# Replacements in an antibody Fv directed at RelB

Target, the bacterial addiction module antitoxin RelB: MAVTFTVRYHSKVVADDIPALSPTWKERVRGAVESKLTLTPENYGKPLRQSLHGYRKLRVGDYRVVFRIERETVYVLAILHRSVVYKKAEERVKGKTF

Starting Fv (heavy chain H:, light chain L:, each numbered sequentially; unprefixed residues belong to the target): VH: QVQLLQGGAGLLKPSETLSLTCAVYGGSVSDFEFSWIRQPPGKGLEWIGEIEVGEEPTYNPSLESRISISVDTSKNQVFLRVRFVTAADTAVYFCSGLLLGITSNEYFVIWGQGTMVTVSS VL: DIVMTQSPLSLPVTPGEPASISCRSSQSLKLSGGDNFVVWYLQKPGQAPHLLIYLASDRSSGVPGRFSGSGSGTDFTLKISRVEVEDVGVYYCMQSLRSPYTFGQGTKLEIK

A model of the two together, with the target as the first chain:
């Protein structure tokens, strides 16, 4: 029986990223997080490198969910369009606002 | 320098399967998101689809039923297959790669040289 | 699908003159974060396309400063301040907001 993981969001994900999503994209992202990251997050997402080392990313259509796993918690750093996600995620890591 | 070198068959008969390869040199397929794009002679560009290692591909709905895109990490290659080709599939086919998870302030795209595919009428 | 419409489709230019290419989208390419998801490519004769501009206005590394992109929402422009002979080719805009990603028809720039 797999352990259920708690999901926590970076302050900018709550303040900026989620409000910027359309209702349809909010539902798709929520569905992906619930079905993949709360159950077996280590089976999903590709490891990131360099300044984002320790983070992984999950593809949801044109969007990416950047996250890391610590113990039984998934920390979501960014939910952004594929074209801007890595630059903005790097800025957030340097900002230390978890 | 990362380079994309393309290979595969150039002349096909109707109903055959088109198979193309895109080999990555100087880098890893794991570091890029790959797209296939085609260009009929004398015409513009059409996006076919994309793939990233460990993810399901995304296809242009107009071609979705006939195409498959895959990646093989052991060969460091990306593949395109188009089933049931017709004369309308005659084009130069390109693969392109968008660098993923790089350091900030960089947007990096590379293209293969293109492969001319002709489907006889 | 988002339709991208370029004008002009043919652009003869004398070297040293400026050039301007317009691209319009059937839907806004601007997200609430302010970014506009437009890419400009140049395809020189016999070559694959290569990247000039991304996010509507950001120049790719190695692209000469005479190239600039601008615009927002549905209207975008690529400008060349002083055309050089090596700038000959076909220019494409592309929307990168939503799959299927789509290109304009192309603008053929040639020396008159």
């Amino acid at each position: 029986m797999a352990v259920t993981f708690t999901v926590r969001y970076h302050s900018k994900v709550v303040a900026d990223d989620i409000p910027a999503l359309s209702p349809t994209w909010k539902e798709r992202v929520r569905g992906a997080v619930e079905s993949k990251l709360t159950l077996t997050p280590e089976n999903y997402g590709k490891p990131l490198r360099q300044s984002l080392h320790g983070y992984r990313k999950l593809r949801v259509g044109d969007y990416r969910v950047v996250f890391r796993i610590e113990r039984e918690t998934v920390y979501v750093l960014a939910i952004l369009h594929r074209s801007v996600v890595y630059k903005k995620a790097e800025e957030r890591v340097k900002g230390k606002t978890f | 320098q990362v380079q994309l070198l393309q290979g595969g068959a150039g002349l096909l008969k109707p109903s055959e399967t088109l198979s193309l390869t895109c080999a990555v040199y100087g880098g890893s397929v794991s570091d890029f998101e790959f797209s296939w794009i085609r260009q009929p002679p004398g015409k513009g560009l059409e996006w076919i689809g994309e793939i990233e290692v460990g993810e399901e591909p995304t296809y242009n709905p107009s071609l979705e039923s006939r195409i498959s895109i895959s990646v093989d990490t052991s060969k460091n290659q990306v593949f395109l297959r188009v089933r049931f080709v017709t004369a309308a599939d005659t084009a130069v086919y390109f693969c392109s790669g968008l660098l993923l998870g790089i350091t900030s302030n960089e947007y990096f795209v590379i293209w293969g040289q293109g492969t001319m595919v002709t489907v006889s009428s | 699908d988002i339709v991208m419409t370029q004008s002009p489709l043919s652009l003869p230019v004398t070297p040293g003159e400026p050039a301007s290419i317009s691209c319009r989208s059937s839907q806004s390419l601007k997200l609430s974060g302010g970014d506009n998801f437009v890419v400009w490519y140049l395809q020189k004769p016999g070559q694959a396309p290569h990247l000039l501009i991304y996010l509507a206005s950001d120049r790719s590394s190695g692209v000469p400063g005479r190239f600039s992109g601008s615009g927002s929402g549905t209207d975008f422009t690529l400008k060349i301040s002083r055309v050089e002979v090596e700038d000959v080719g076909v220019y494409y805009c592309m929307q990168s907001l939503r799959s299927p990603y789509t290109f304009g028809q192309g603008t053929k720039l040639e020396i008159k």

All structures and outcomes described here were computed, and none was measured experimentally.

## Variant 1: H:p.Pro57Leu, L:p.Asp35Val, L:p.Ser96Tyr

These replacements likely made the Fv a far looser binder than the incumbent, here the starting design. L:Asp35 in CDR-L1 had formed a salt bridge with Lys88, and the backbone of L:Ser96 in CDR-L3 had hydrogen-bonded to His81. H:Pro57 had no lasting target contact, though proline may have shaped CDR-H2. The variant could not be placed reliably on RelB, leaving the cause open.

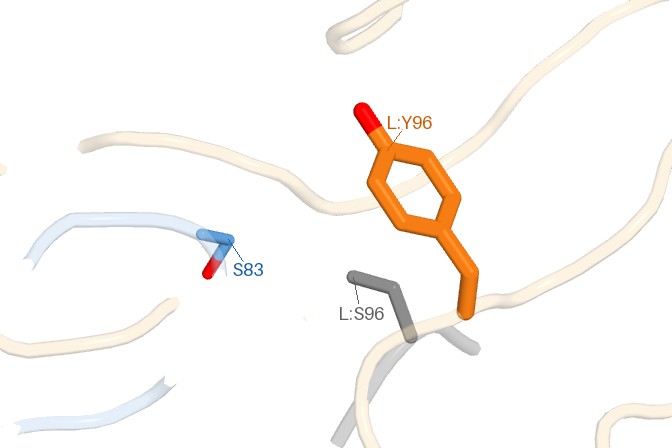
L:p.Ser96Tyr beside target Ser83, with the old side chain gray, the new one orange and target residues blue. The close-ups each come from a single predicted structure, whose polar contacts are dashed; some don't hold up in repeat predictions, and the text doesn't count them.

## Variant 2: L:p.Leu97Phe, L:p.Tyr101Phe

Under this CDR-L3 pair, predicted binding was worse. The L:Leu97 backbone had bonded to His81, while L:Tyr101 had hydrogen-bonded to Asp62 and Arg82 and rested against the latter. Phenylalanine lacks the hydroxyl suited to that charged pair, a plausible cost, but the new pose was too uncertain to check.

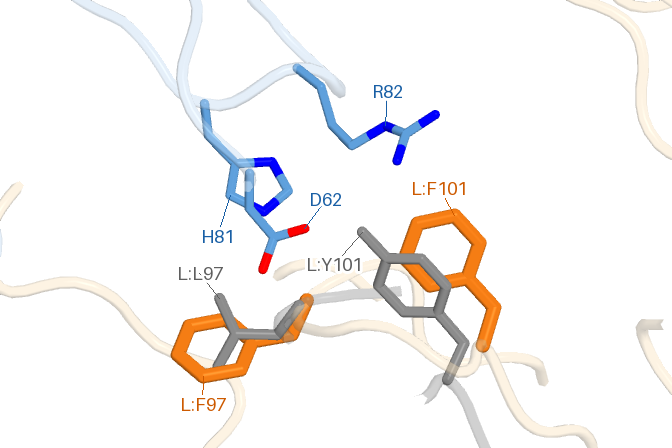
L:p.Tyr101Phe and L:p.Leu97Phe with target Asp62, His81 and Arg82.

## Variant 3: H:p.Glu52Gly, H:p.Thr103Ile

Swapped into the incumbent, these changes impaired modelled binding. H:Glu52 in CDR-H2 had paired with Lys57 on a target strand, whereas H:Thr103 in CDR-H3 had only grazed Glu90. No dependable pose emerged, but removing an acid from opposite a basic surface seemed the likelier problem.

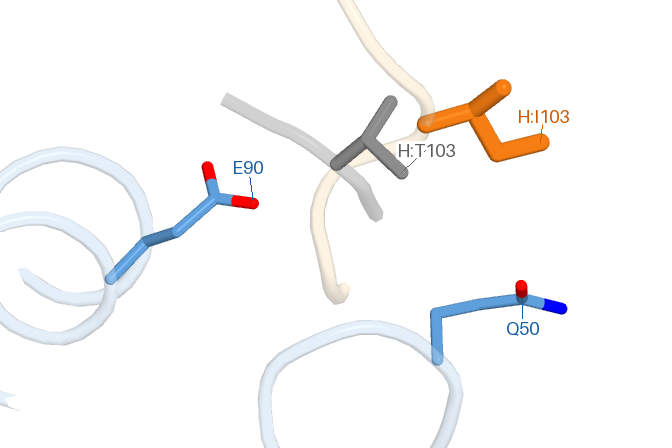
H:p.Thr103Ile near target Gln50 and Glu90.

## Variant 4: H:p.Leu100Val, L:p.Ser32His, L:p.Asp35Tyr

This trio was a predicted gain for binding, and the variant became the incumbent. In CDR-L1, L:Ser32 had merely brushed Ala20; L:His32 packed against Leu80 and His81 and hydrogen-bonded to the His81 backbone. L:Tyr35 traded the Lys88 salt bridge for packing on Val84 and Lys88.

In CDR-H3, shortening H:Leu100 gave up packing on Tyr86 and left a faint contact with Lys46. H:Ser104 released Glu90, while H:Thr103 gained Leu52, L:Leu31 gained Tyr63 and the L:Ser99 backbone bonded to Asp62. Broader light-chain coverage may have outweighed the losses, although no replacement was tested alone.

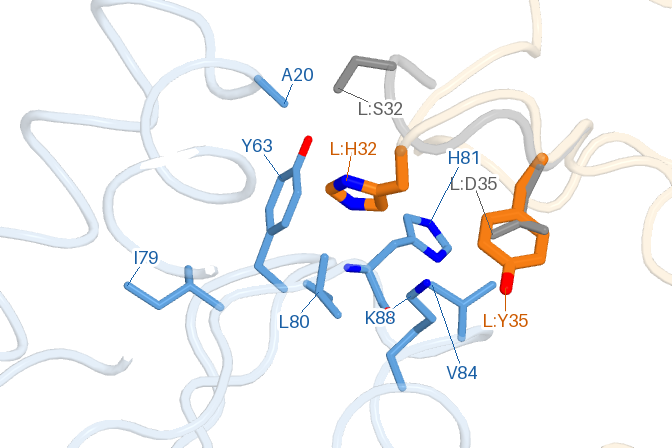
L:p.Ser32His and L:p.Asp35Tyr near target Leu80, His81, Val84 and Lys88, with the old binder laid onto the new pose.

## Variant 5: H:p.Leu98Gln, L:p.Leu97Ser, L:p.Tyr101Phe

Relative to the new incumbent, these replacements likely made a much looser binder. H:Leu98 in CDR-H3 had lain at the edge of Arg82, and the light-chain pair had engaged His81, Asp62 and Arg82. The pose became uncertain. As in variant 2, the lost tyrosine hydroxyl was suspect, but L:Leu97 had changed both times too.

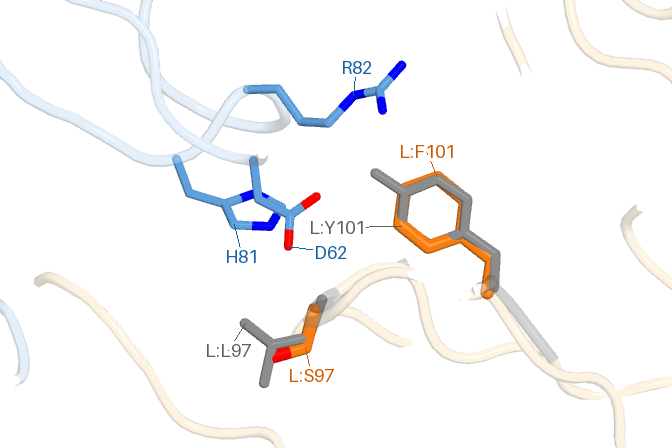
L:p.Tyr101Phe and L:p.Leu97Ser with target Asp62, His81 and Arg82.

## Variant 6: H:p.Gly101Ala, L:p.Phe37Tyr, L:p.Arg98Tyr

With these replacements, computed binding was worse. L:Tyr37 kept the phenylalanine's packing on His81, Ser83 and Val84. L:Tyr98 went from arginine's marginal Asp62 contact to packing on Trp25, Asp62 and Tyr63, with a hydrogen bond to Tyr63. H:Ala101, like glycine, only skimmed Arg49. However, L:His32 shifted toward Ala20, losing Leu80 and its bond to His81, and H:Thr103 left Leu52. The new contacts apparently did not repay those displaced.

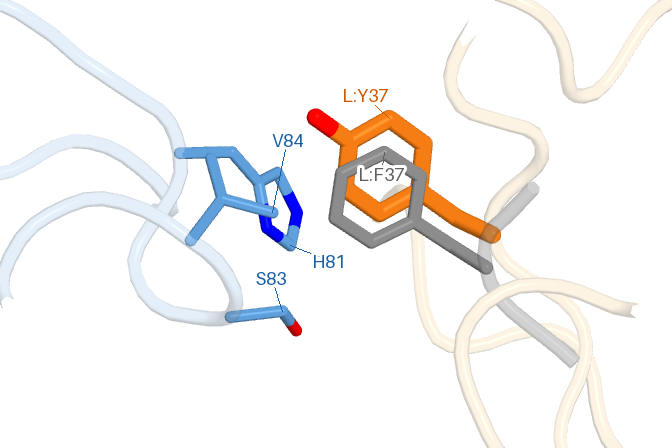
L:p.Phe37Tyr with target His81, Ser83 and Val84.

## Variant 7: H:p.Asp31Asn, H:p.Glu56Lys, H:p.Gly101Phe

Introduced into the incumbent, these changes impaired predicted binding. Neutral H:Asn31 in CDR-H1 could not keep the aspartate's salt bridge with Arg49. H:Lys56 stayed on the fringe of Arg59 with its charge reversed, and H:Phe101 lost glycine's light contacts without finding a partner. Less negative charge facing these arginines was a reasonable explanation.

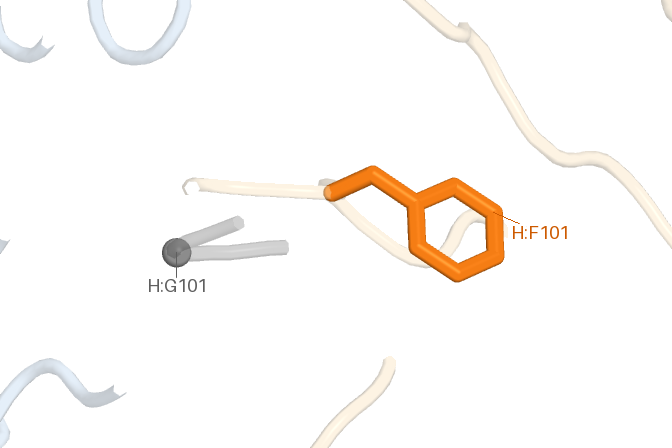
H:p.Gly101Phe, with the old binder laid onto the new pose and no target residue near enough to draw.

## Variant 8: H:p.Thr103Trp, L:p.Ser99Asn, L:p.Tyr101Arg

This set was a large predicted loss for binding. H:Thr103 had hydrogen-bonded to Ser51 and Glu90 and nestled against Leu52, Tyr86 and Glu90. Both light-chain residues had bonded to Asp62. With no trustworthy pose, crowding by tryptophan and repulsion between L:Arg101 and Arg82 remained conjectures.

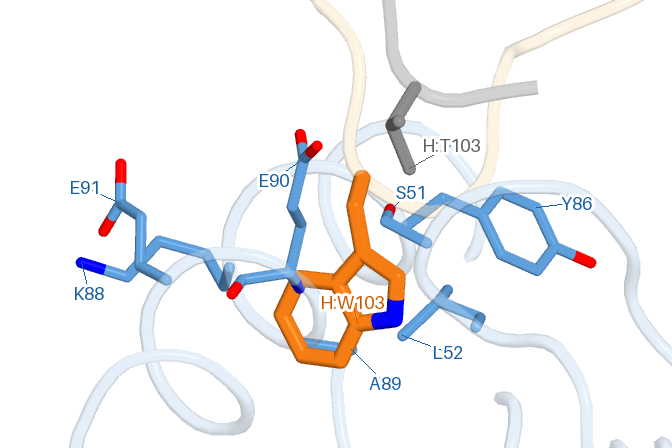
H:p.Thr103Trp laid onto the earlier design's pose, near target Ser51, Leu52, Tyr86 and Glu90.

## Variant 9: H:p.Leu98Arg, H:p.Thr103Gly, H:p.Tyr107Ile

These CDR-H3 replacements likely made a far tighter binder, which took over as incumbent. Their own contacts did not explain it: H:Arg98 put a like charge near Arg82, H:Gly103 surrendered threonine's bonds and packing, and H:Ile107 grazed Ser83 as tyrosine had. Elsewhere, H:Asp31 packed on Arg49, the H:Val100 backbone bonded to Arg49, and H:Glu55 paired with Lys57. A reshaped CDR-H3 may have seated the heavy chain better.

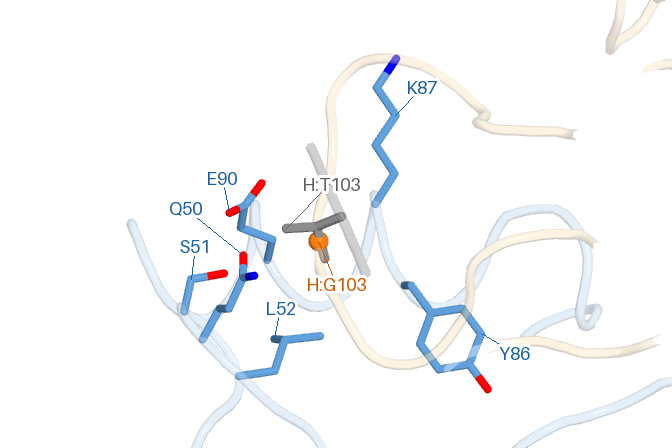
H:p.Thr103Gly among target Gln50, Ser51, Leu52, Tyr86, Lys87 and Glu90.

## Variant 10: H:p.Val100Trp, H:p.Gly103Tyr, L:p.Tyr35Met

Under these replacements, modelled binding was far worse. H:Trp100 kept Tyr86 and reached Leu48 but lost the backbone bond to Arg49. H:Tyr103 left glycine's position near the target helix and only brushed Gln50, while L:Met35 retained Val84 and added Lys88. The salt bridges from H:Glu33 to Arg64 and H:Glu55 to Lys57 disappeared, suggesting that the added bulk had shifted the heavy chain.

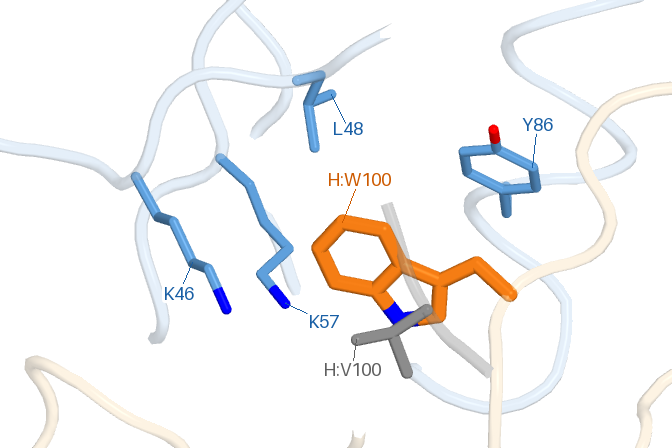
H:p.Val100Trp with target Lys46, Leu48, Lys57 and Tyr86.

## Variant 11: H:p.Arg98Glu, H:p.Gly103Ser, L:p.Ser99Lys

Placed in the incumbent, these changes weakened computed binding. H:Glu98 turned a like-charge approach to Arg82 into a salt bridge, and H:Ser103 hydrogen-bonded to Glu90. But L:Lys99, replacing a serine that skimmed Asp62, brought positive charge near Arg59 and Arg64. H:Glu33 and H:Glu52 picked up Arg59, while H:Glu50 lost Arg82, H:Glu55 lost Lys57 and H:Thr58 lost Arg59. The new pairings perhaps came at the expense of the established network.

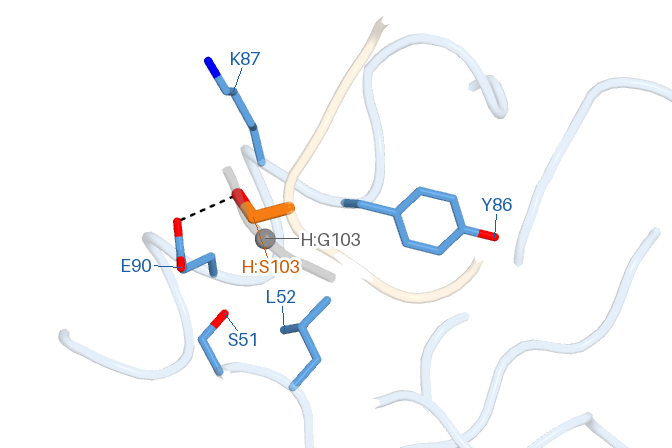
H:p.Gly103Ser among target Ser51, Leu52, Tyr86, Lys87 and Glu90.

## Variant 12: H:p.Val53Ile, L:p.Leu31Pro, L:p.Leu55Met

This combination was a heavy loss for predicted binding. H:Ile53 remained marginal at Lys46, and L:Met55 in CDR-L2 covered Val84 as leucine had. L:Pro31, however, abandoned Tyr63, and neighbouring L:His32 slid from Leu80 and His81 to Ala20. Proline probably distorted CDR-L1, which a new bond from L:Tyr35 to Lys88 did not offset.

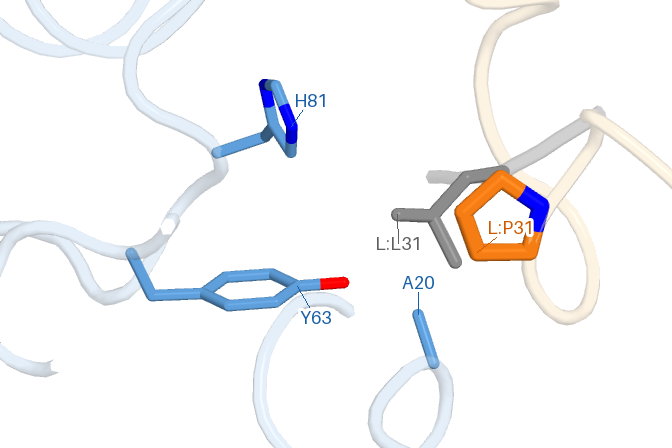
L:p.Leu31Pro with target Ala20, Tyr63 and His81.

## Variant 13: H:p.Ser30Asp, H:p.Thr58Gln, H:p.Val100Trp

These replacements likely left the Fv looser than the incumbent. H:Asp30 preserved the backbone bond to Lys46, but H:Gln58 lost threonine's hydrogen bond to Arg59. H:Trp100 packed on Ser83 and Tyr86, and nearby residues gained packing on Leu52, Tyr86 and Lys87. Meanwhile, CDR-H3 lost its backbone bonds to Arg49 and H:Glu55 lost Lys57. Extra packing seemingly failed to cover the polar losses.

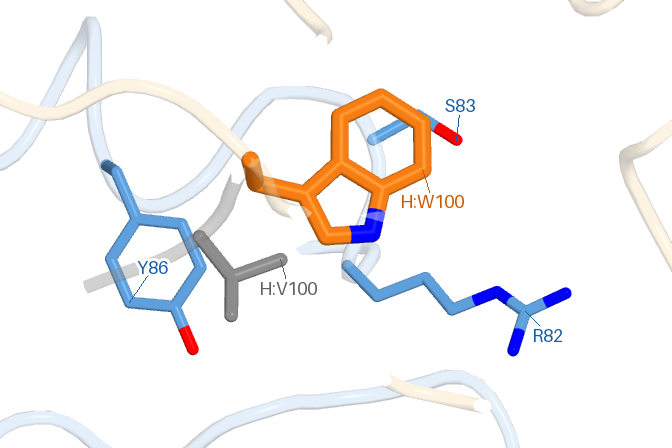
H:p.Val100Trp with target Arg82, Ser83 and Tyr86.

## Variant 14: H:p.Leu99Tyr, L:p.Ser99Asn

Under this pair, expected binding was worse. H:Tyr99 lost leucine's faint Arg49 contact, and L:Asn99 stayed peripheral to Asp62. The effects seemed indirect: H:Asn105 gained Lys87, but H:Glu33 parted from Arg64, and both H:Asp31 packing and the H:Val100 backbone bond at Arg49 vanished.

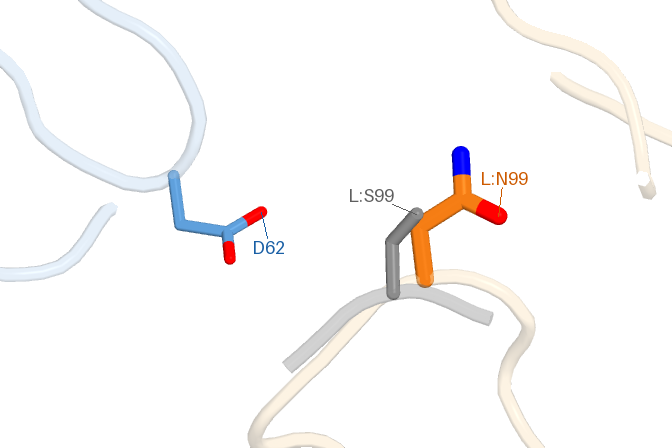
L:p.Ser99Asn beside target Asp62.

## Variant 15: H:p.Asp31Asn, H:p.Glu52Leu, L:p.Leu55His

Swapped in together, these changes severely impaired predicted binding. They removed the acids that had paired with Arg49, Lys46 and Lys57, and put a polar ring where leucine had covered Val84. No pose could be assigned with confidence, but the result agreed with variants 3 and 7, which had each removed one of these acids.

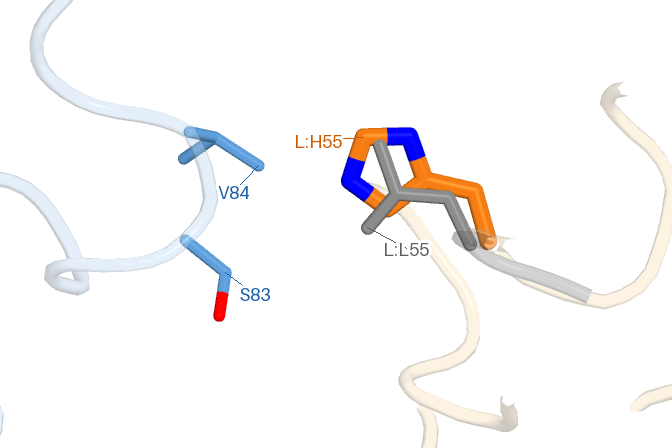
L:p.Leu55His laid onto the earlier design's pose, beside target Ser83 and Val84.

## Variant 16: L:p.Ser96Trp, L:p.Arg98Asp, L:p.Tyr101Arg

This CDR-L3 set was a large modelled loss for binding. L:Trp96 kept the backbone bond to His81 and added packing on Ser83. L:Asp98 set acid against acid at Asp62. L:Arg101 formed a salt bridge with Asp62 but faced Arg82 with a like charge, whereas neutral tyrosine had bonded to both. Heavy-chain salt bridges to Arg64 and Lys57 also broke, so charge mismatch may have unsettled the wider interface.

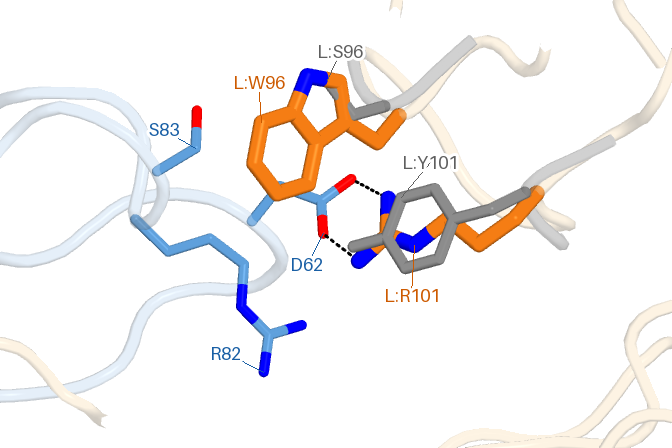
L:p.Tyr101Arg and L:p.Ser96Trp with target Asp62, Arg82 and Ser83.

## Variant 17: H:p.Gly101Leu, L:p.Ser96Asp

This pair likely made a tighter binder, and it replaced the incumbent. H:Leu101 gave up glycine's backbone bond with Arg49 and only grazed Tyr86, while L:Asp96 kept the backbone bond to His81. H:Arg98 now packed on Arg82 and hydrogen-bonded to Ser83, and H:Glu52 added a salt bridge with Arg59. The new acid may have eased the closeness of H:Arg98 and Arg82, though it was not tested alone. H:Val100 lost its Arg49 bond and H:Glu55 lost Lys57, so those contacts were evidently not indispensable.

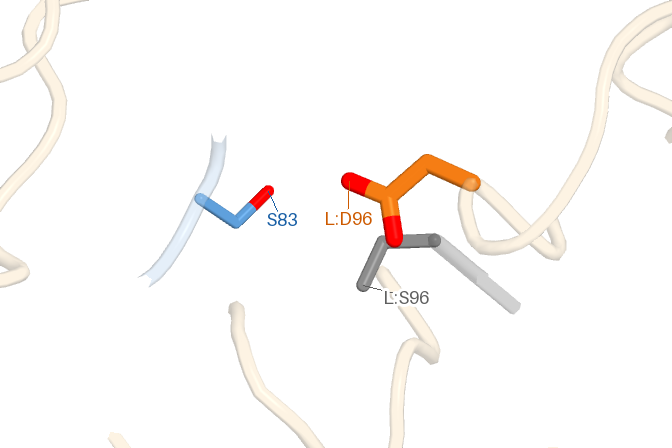
L:p.Ser96Asp beside target Ser83.

## Variant 18: H:p.Val100Trp, H:p.Gly103Ala, L:p.Leu97Phe

With these replacements, predicted binding was far worse. H:Trp100 added Lys87 to its Tyr86 packing, H:Ala103 exchanged a faint Glu90 contact for a backbone bond to Gln50, and L:Phe97 kept the His81 bond. H:Arg98 lost Ser83, which L:Asp96 took up, and H:Ile102 left Tyr86. Tryptophan may again have displaced CDR-H3, although the contacts hardly explained so large a drop.

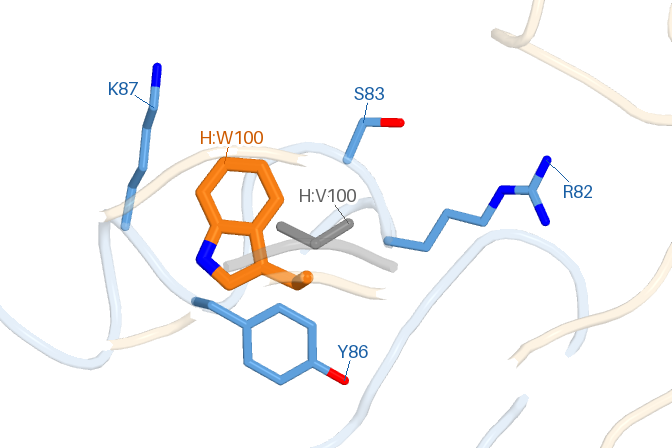
H:p.Val100Trp with target Arg82, Ser83, Tyr86 and Lys87.

## The resulting design

Variant 17, carrying forward the replacements of variants 4 and 9, was best overall. It had a confidently modelled interface and was predicted to bind far better than the starting Fv.

Its sequence: VH: QVQLLQGGAGLLKPSETLSLTCAVYGGSVSDFEFSWIRQPPGKGLEWIGEIEVGEEPTYNPSLESRISISVDTSKNQVFLRVRFVTAADTAVYFCSGRLVLIGSNEIFVIWGQGTMVTVSS VL: DIVMTQSPLSLPVTPGEPASISCRSSQSLKLHGGYNFVVWYLQKPGQAPHLLIYLASDRSSGVPGRFSGSGSGTDFTLKISRVEVEDVGVYYCMQDLRSPYTFGQGTKLEIK

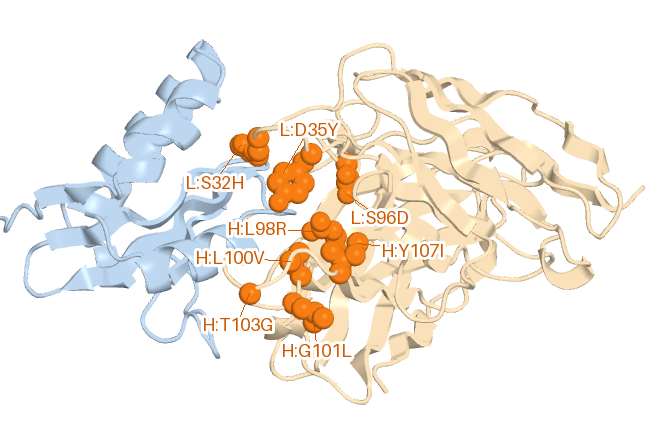
The whole final complex, with the target pale blue, the binder pale orange and side chains differing from the start as orange spheres.

## What RelB wants from a binder

The predictions favored acids opposite the target's basic surface: H:Asp31 for Arg49, H:Glu33 for Arg64 and Arg82, H:Glu50 for Arg59 and Arg82, and H:Glu52 for Lys46, Lys57 and Arg59. Charge matching was not a complete guide, since H:Arg98 sat against Arg82 in the best design.

Around Tyr63 and the stretch from Leu80 to Val84, they favored rings and hydrophobic side chains: L:Leu31, L:His32, L:Tyr35, L:Phe37 and L:Leu55. CDR-L3 held His81 through the backbones of L:Asp96 and L:Leu97, while L:Tyr101 supplied a neutral, hydroxyl-bearing ring for Asp62 and Arg82. Toward the Tyr86 helix, they favored aliphatic H:Val100 and H:Ile102, followed by H:Gly103.

They disfavored variants that removed H:Asp31 or H:Glu52, replaced L:Tyr101 or H:Gly103, pulled L:His32 away from Leu80, or introduced H:Trp100, L:Lys99 or an aromatic in place of L:Ser96. Because every variant combined replacements, these position-by-position preferences remained inferences.